# Designing a minibinder against a MULE transposase domain

A site built around a β-strand edge poses a mixed chemical problem: its backbone groups need hydrogen-bond partners, while the nonpolar and charged side chains beside them need quite different neighbors. Here the site belonged to a MULE transposase domain-containing protein from Thelohanellus kitauei, and the binder was a 74-residue minibinder.

Target sequence, possibly one domain of the protein: MRDGTSYFRLIMWAHPQLLLILSRQSITAFLDGTFKCVPHLFKQCLILMVFDDETDLYVPVIYCLVQNKNEWTFWHFFHFIIVATNMKFNPACIVADFERGLMNSIRDQFPNTNIRGCFFSF

Starting binder: DEDYDITVKTYKITVTFDGIGIKNIKVKGEDKEVDEEEIELVLWIAKKLKKKKLLANLKKLTFIVKVIDFKKKN

The predicted pose of the binder on its target:
């Protein structure tokens, strides 16, 4: 870094077959995070899961390494998921830990989505 | 409110397994300057997914990985 230029990095990945799950109607998405074994320079690995009614299982679909836990980071996290699903990701409900920046980003990008706070960690 | 240039690099990473573990990793995408840390992360993910019984008999697993860089404008 030569000119004091600052940048941030998101690394996002998915199995293509599981990504199709995000395009289904009336899905409930769960956002969780882990701090374990994250690479240097990252703070958290976000995991977006979908509850699959047929198996009663939470299926992890999106993994994302983030360097910050602010509204801007969460906004872009959801933005790139929406783009990756060709604008089809529009869940009926998002369940996540209560956090102002996260809740604000969800409300901004998913105005018709029911937002629920989680009192219990998974 | 955003004064950032955004760069997205997309890689298709294919991991091939044998009966013991990871046999091969193939990377397809941009100008193939995949960071070793990114490869190690993909291996970590593949290993975790293979341990799940749902994926235990997979011979080949493909991921789409996006590396998204935000560079602040002046």
């Amino acid at each position: 870094m030569r000119d004091g230029t600052s940048y941030f990095r998101l690394i996002m990945w998915a199995h293509p077959q599981l990504l199709l799950i995000l395009s289904r109607q009336s899905i409930t998405a769960f956002l969780d995070g882990t701090f374990k074994c994250v690479p240097h320079l990252f703070k958290q690995c976000l995991i977006l899961m979908v509850f699959d009614d047929e198996t009663d299982l939470y299926v992890p679909v999106i993994y994302c390494l983030v360097q910050n836990k602010n509204e801007w980071t969460f906004w872009h996290f959801f933005h790139f998921i929406i783009v990756a699903t060709n604008m089809k990701f529009n869940p009926a409900c998002i369940v996540a830990d209560f956090e102002r920046g996260l809740m604000n980003s969800i409300r901004d990008q998913f105005p018709n989505t029911n937002i629920r706070g989680c009192f219990f960690s998974f | 409110d955003e004064d950032y240039d955004i760069t997205v690099k997309t890689y298709k990473i294919t991991v091939t397994f044998d009966g013991i573990g990871i046999k091969n990793i193939k990377v397809k995408g941009e100008d193939k300057e995949v960071d070793e840390e990114e490869i190690e992360l993909v291996l970590w993910i593949a290993k975790k997914l293979k341990k799940k019984k749902l994926l235990a008999n997979l011979k080949k697993l493909t991921f789409i990985v996006k590396v998204i860089d935000f560079k602040k404008k002046n």

All structures and binding effects here were model predictions, and experiments might show something different.

At the start, the binder's third strand paired with the backbone of target S6, F8, L10, M12 and A14. Its helix lay against target R9, I11 and W13, and its first strand reached target F8, W72 and F80. Each variant was made from the best design so far, called the baseline, and compared with it. Replacements always refer to the binder.

## The pairing strand

With I64E, in the third strand, the binder was predicted to bind about as tightly as the baseline. Binder I64 had rested against target P16 and made a backbone hydrogen bond with target A14, whereas glutamate only grazed target M12, W13 and A14. Other contacts shifted, including binder F63 reaching target P16, which may have offset the loss. Isoleucine stayed.

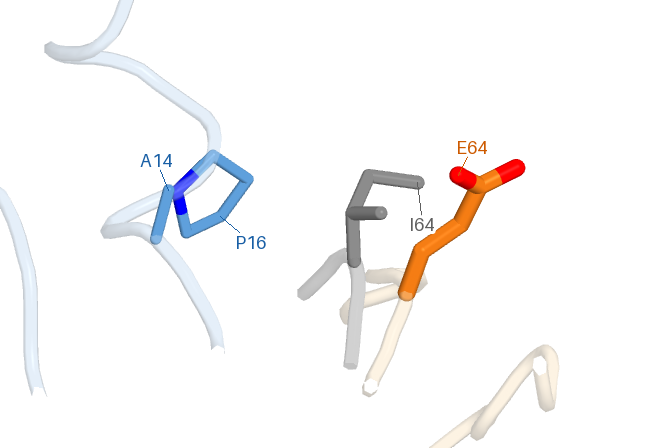
I64E beside target A14 and P16, with the old side chain in gray, the new one in orange and target residues in blue. Throughout, dashed lines are the polar contacts of just the one model drawn; the text goes by what most predictions agree on, which may be fewer bonds.

The F63M form gripped the target about as tightly in the model. Binder F63 had lain against target W13, while methionine made only glancing contact with target W13, A14 and P16. A flexible nonpolar side chain was apparently tolerable here, but it was not adopted.

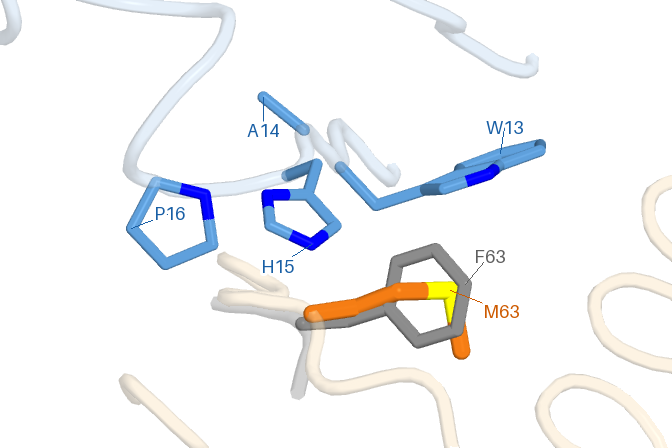
F63M with target W13, A14, H15 and P16.

The model said K66W strengthened the interface. Binder K66 had contributed a backbone hydrogen bond with target M12. Tryptophan preserved it and added packing against target M12, W13, A14 and A84, so the gain plausibly came from covering nonpolar surface with a broad ring. This variant became the baseline.

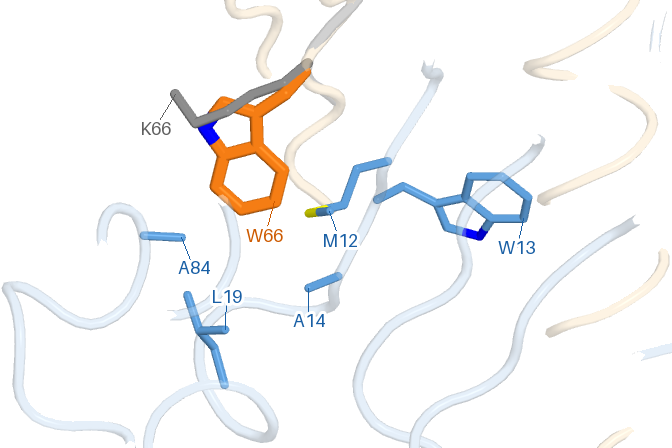
K66W among target M12, W13, A14, L19 and A84.

Carrying F63Y and D69T, the binder formed a predicted interaction that roughly matched the baseline's. The tyrosine lay against target W13, A14 and H15. Farther along the strand, threonine traded the aspartate's salt bridge with target R9 for a hydrogen bond and packing. The pair was not carried forward.

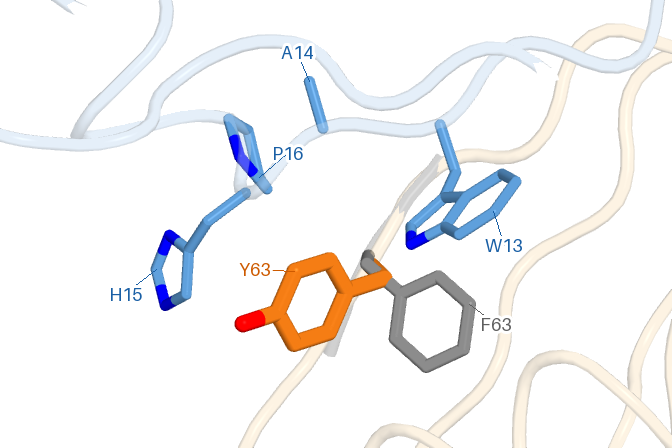
F63Y beside target W13, A14, H15 and P16.

The computed outcome of D69T alone was no real change in binding. Binder D69 had hydrogen-bonded to target Y7 and formed a salt bridge with target R9. Threonine touched both and hydrogen-bonded to the arginine, suggesting that a small neutral polar group could stand in for the charge. The baseline kept aspartate.

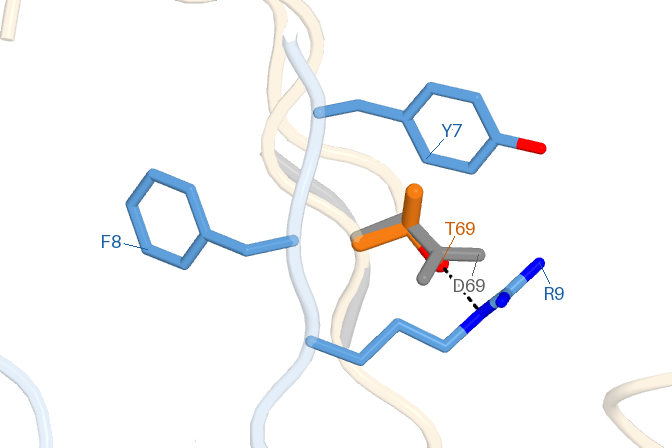
D69T with target Y7, F8 and R9.

With V65Y and V67Y together, the binder was predicted to bind more loosely. Binder position 65 exchanged its contact with target W13 for one with target I11. Binder position 67 still touched target R9 and I11 and even gained a hydrogen bond to the arginine. Two large rings may have fitted less well than compact, strand-favoring valines, though neither replacement was tested alone. Both valines remained.

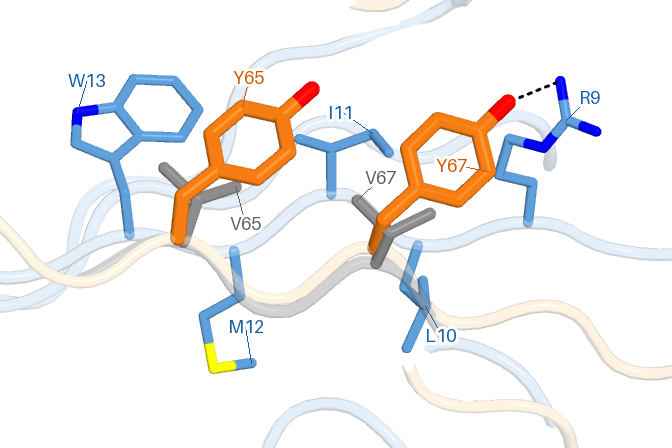
V65Y and V67Y along target R9, L10, I11, M12 and W13.

## The first strand and the helix

The form with Y4F, F17N and A56N gripped the target more tightly in the prediction. In the binder's first strand, F4 lay against target F8 and W72 just as tyrosine had. Binder positions 17, in a loop, and 56, in the helix, had no lasting target contact before or after. Dropping a hydroxyl beside two aromatic rings may have helped, but the contacts did not show which replacement mattered. All three entered the baseline.

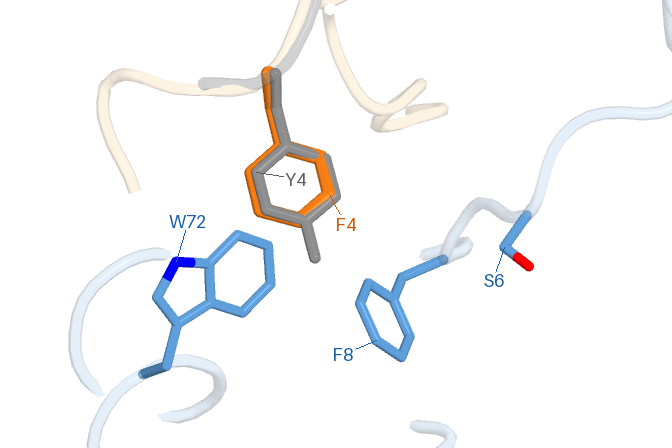
Y4F near target S6, F8 and W72.

According to the model, the helix replacements E38Q and K48E weakened the interface. Binder E38 had formed a salt bridge with target R9, and neutral glutamine held no consistent contact. Binder position 48 went from no stable contact to brushing target C37. The lost charge pair was the more obvious explanation, although K48E could have contributed. Neither was kept.

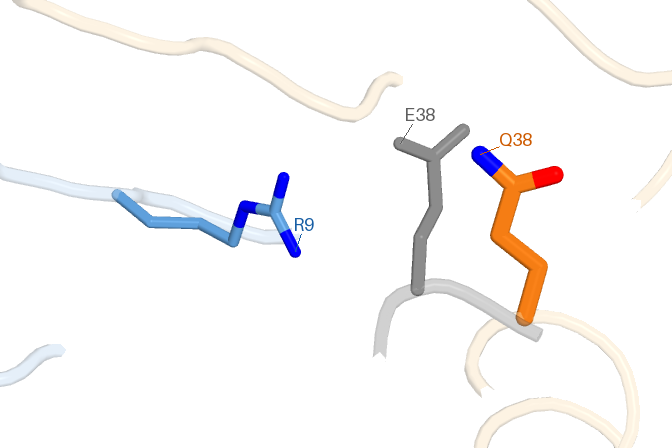
E38Q and target R9.

Carrying K9D, the binder made a modelled interaction on a par with the baseline's. Neither side chain at this first-strand position engaged the target consistently, which probably explained why reversing the charge mattered so little. Lysine stayed.

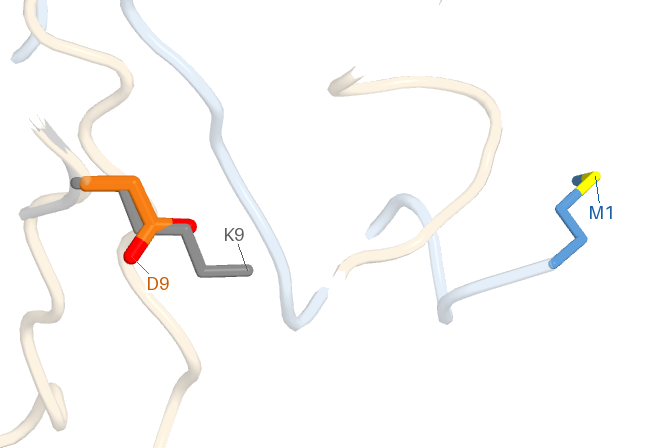
K9D with target M1.

The predicted result of E38D was essentially unchanged binding. Aspartate is one carbon shorter than glutamate, yet it still formed the salt bridge with target R9. This fitted the idea that charge mattered more than length at this helix position. The baseline retained glutamate.

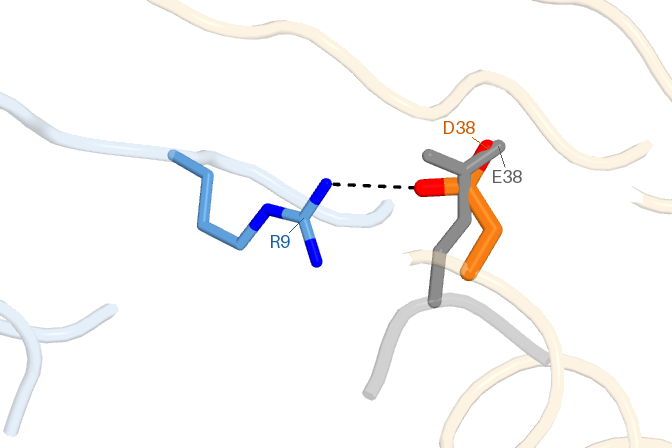
E38D and target R9.

## The aromatic patches along the strand

With F63Y on its own, the binder was predicted to bind more tightly. By now binder F63 touched target W13, A14, H15 and the target's own Y63. Tyrosine kept the first three and gained no hydrogen bond, so the contacts did not explain the improvement. The same replacement had been neutral alongside D69T on an earlier baseline, suggesting that its value depended on context. This time it was carried forward.

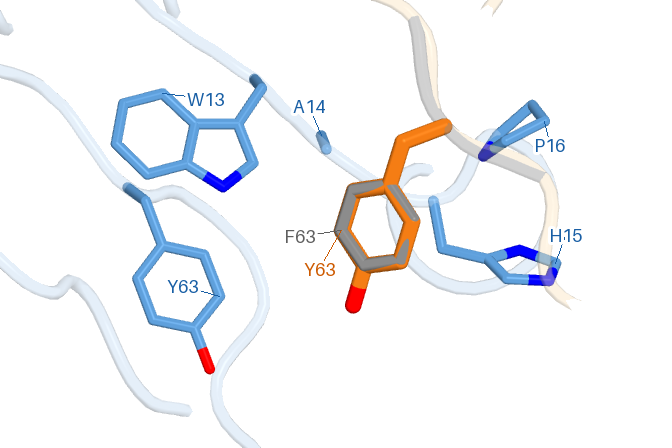
F63Y among target W13, A14, H15, P16 and Y63.

The form with L41F, L61E and F70I had a looser computed grip. In the helix, binder F41 touched target I11, P39 and F42 as leucine had, while in the third strand binder E61 gained a hydrogen bond to target H15. Binder F70 had nestled among target F8, L10, W72, H76 and F80. Isoleucine preserved the backbone pairing but no longer reached target W72 or F80, and binder Y63 also lost target W13. Poorer filling of the aromatic cluster was a plausible cause, though unproven with three simultaneous changes. The baseline stood.

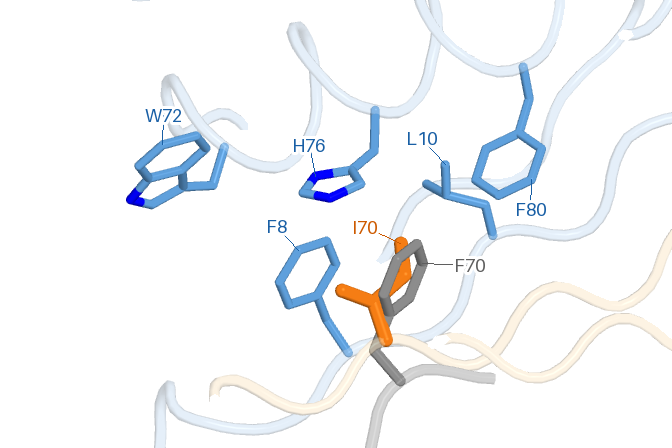
F70I with target F8, L10, W72, H76 and F80.

The model said L41N and W66N together strengthened the interface. Binder N41 gave up target P39, stayed against target I11 and F42, and added a hydrogen bond to target R9. Binder N66 kept the backbone bond with target M12 but lost all the tryptophan's packing. Elsewhere, binder D1 hydrogen-bonded to target H76, binder I45 reached target I11, and binder D69 formed a salt bridge with target R2.

These gains may have outweighed the lost packing, so the result did not show that asparagine itself beat tryptophan at binder position 66. Both replacements joined the baseline.

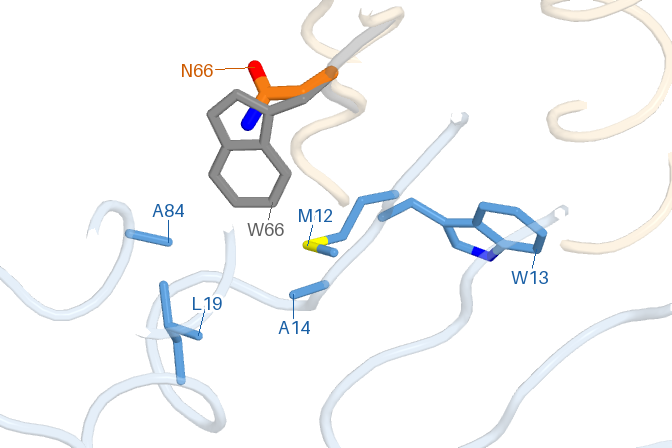
W66N near target M12, W13, A14, L19 and A84.

## Around the helix and target R9

Carrying F4I, E38W and I64V, the binder formed a far weaker predicted interaction. Binder F4 had lain against target F8 and W72, whereas isoleucine only skimmed the latter. Binder E38 was by now only brushing target R9, as was the tryptophan replacing it, and binder V64 kept the isoleucine's contacts with target A14 and P16. The hydrogen bonds from binder D1 and N41 also disappeared. Lost aromatic packing and lost negative charge were both reasonable suspects, and the variant was dropped.

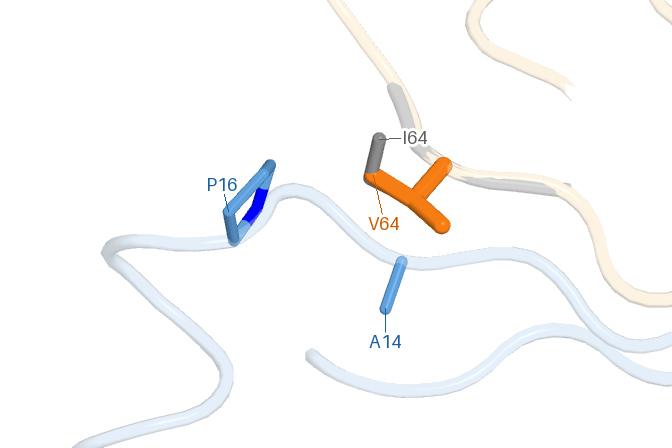
I64V beside target A14 and P16.

The computed outcome of E37D with E38I was a large loss of binding. Both helix glutamates had made only marginal contact, while binder D37 formed a salt bridge with target R9 and binder I38 leaned against that arginine. Those local gains did not explain the result. Losses elsewhere might have: binder I45 left target I11, binder K52 lost its hydrogen bond to target Y63, and binder D69 lost its salt bridge with target R2. Both glutamates stayed.

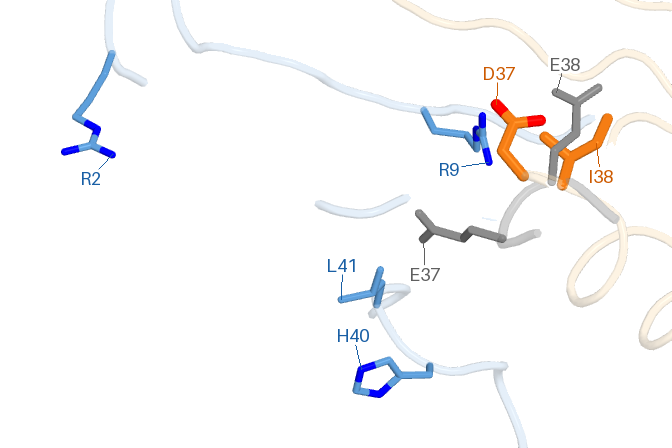
E37D and E38I with target R2, R9, H40 and L41.

With E38G, Y63K and K71N, the binder was expected to bind far more loosely. Binder Y63 had covered target W13, A14, H15 and Y63, and lysine retained only the histidine. Binder G38 remained at the fringe of target R9, and binder N71, in the third strand, touched target Y7 as lysine had. Removing the ring probably cost packing, and glycine may have destabilized the helix besides removing a charge, but their shares could not be separated. None was adopted.

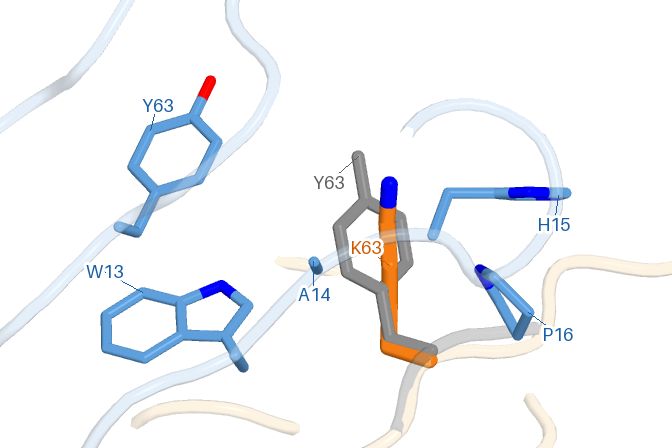
Y63K among target W13, A14, H15, P16 and Y63.

The L43R form held the target about as tightly as the baseline in the model. Neither residue at this helix position made sustained target contact, which likely accounted for the tolerance. Meanwhile, binder D69 exchanged its salt bridge with target R2 for a hydrogen bond to target Y7. Leucine was retained.

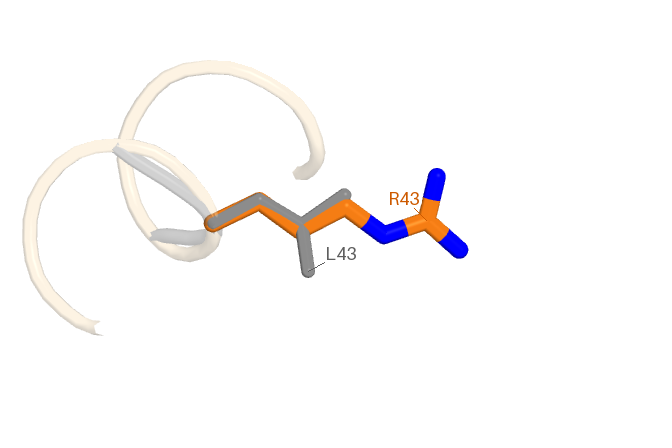
L43R, with no target residue near enough to be drawn.

## The whole interface

The best design was the one produced by the L41N and W66N variant. Relative to the start it carried Y4F, F17N, L41N, A56N, F63Y and K66N. Its predicted binding was far better, and its interface was modelled with confidence.

Final binder: DEDFDITVKTYKITVTNDGIGIKNIKVKGEDKEVDEEEIENVLWIAKKLKKKKLLNNLKKLTYIVNVIDFKKKN

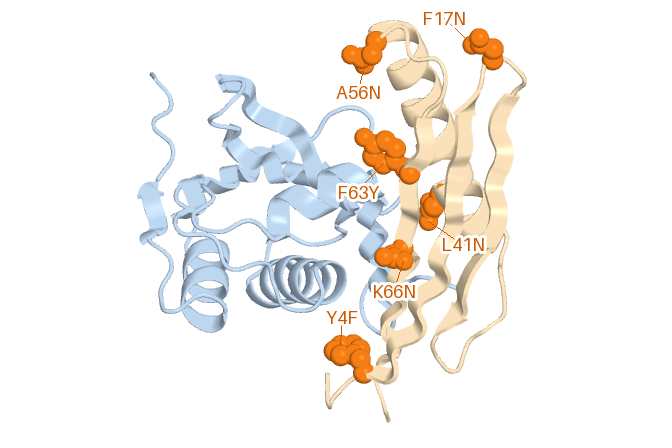
The final complex, with the target in pale blue, the binder in pale orange and side chains that differ from the start as orange spheres.

The predictions favored a binder strand whose positions 64, 66, 68, 70 and 72 paired with the backbone of target A14, M12, L10, F8 and S6. Around it they favored aromatic rings: phenylalanine at binder positions 4 and 70 for the cluster around target F8 and W72, and tyrosine at binder position 63 beside target W13, although methionine had matched phenylalanine there early on. Binder W44, I45, V65, V67 and I68 supplied further nonpolar packing. At binder position 66, tryptophan improved on lysine, but asparagine served when accompanied by L41N.

Near target R9, the predictions favored polar partners: asparagine at binder position 41, an acid at 38, and aspartate or threonine at 69. Every variant lacking the acid at 38 fared worse, although each carried other replacements too. With the same caution about combined changes, the predictions argued against putting tyrosines at both binder positions 65 and 67, trading the rings at 4 or 70 for isoleucine, or placing lysine at 63.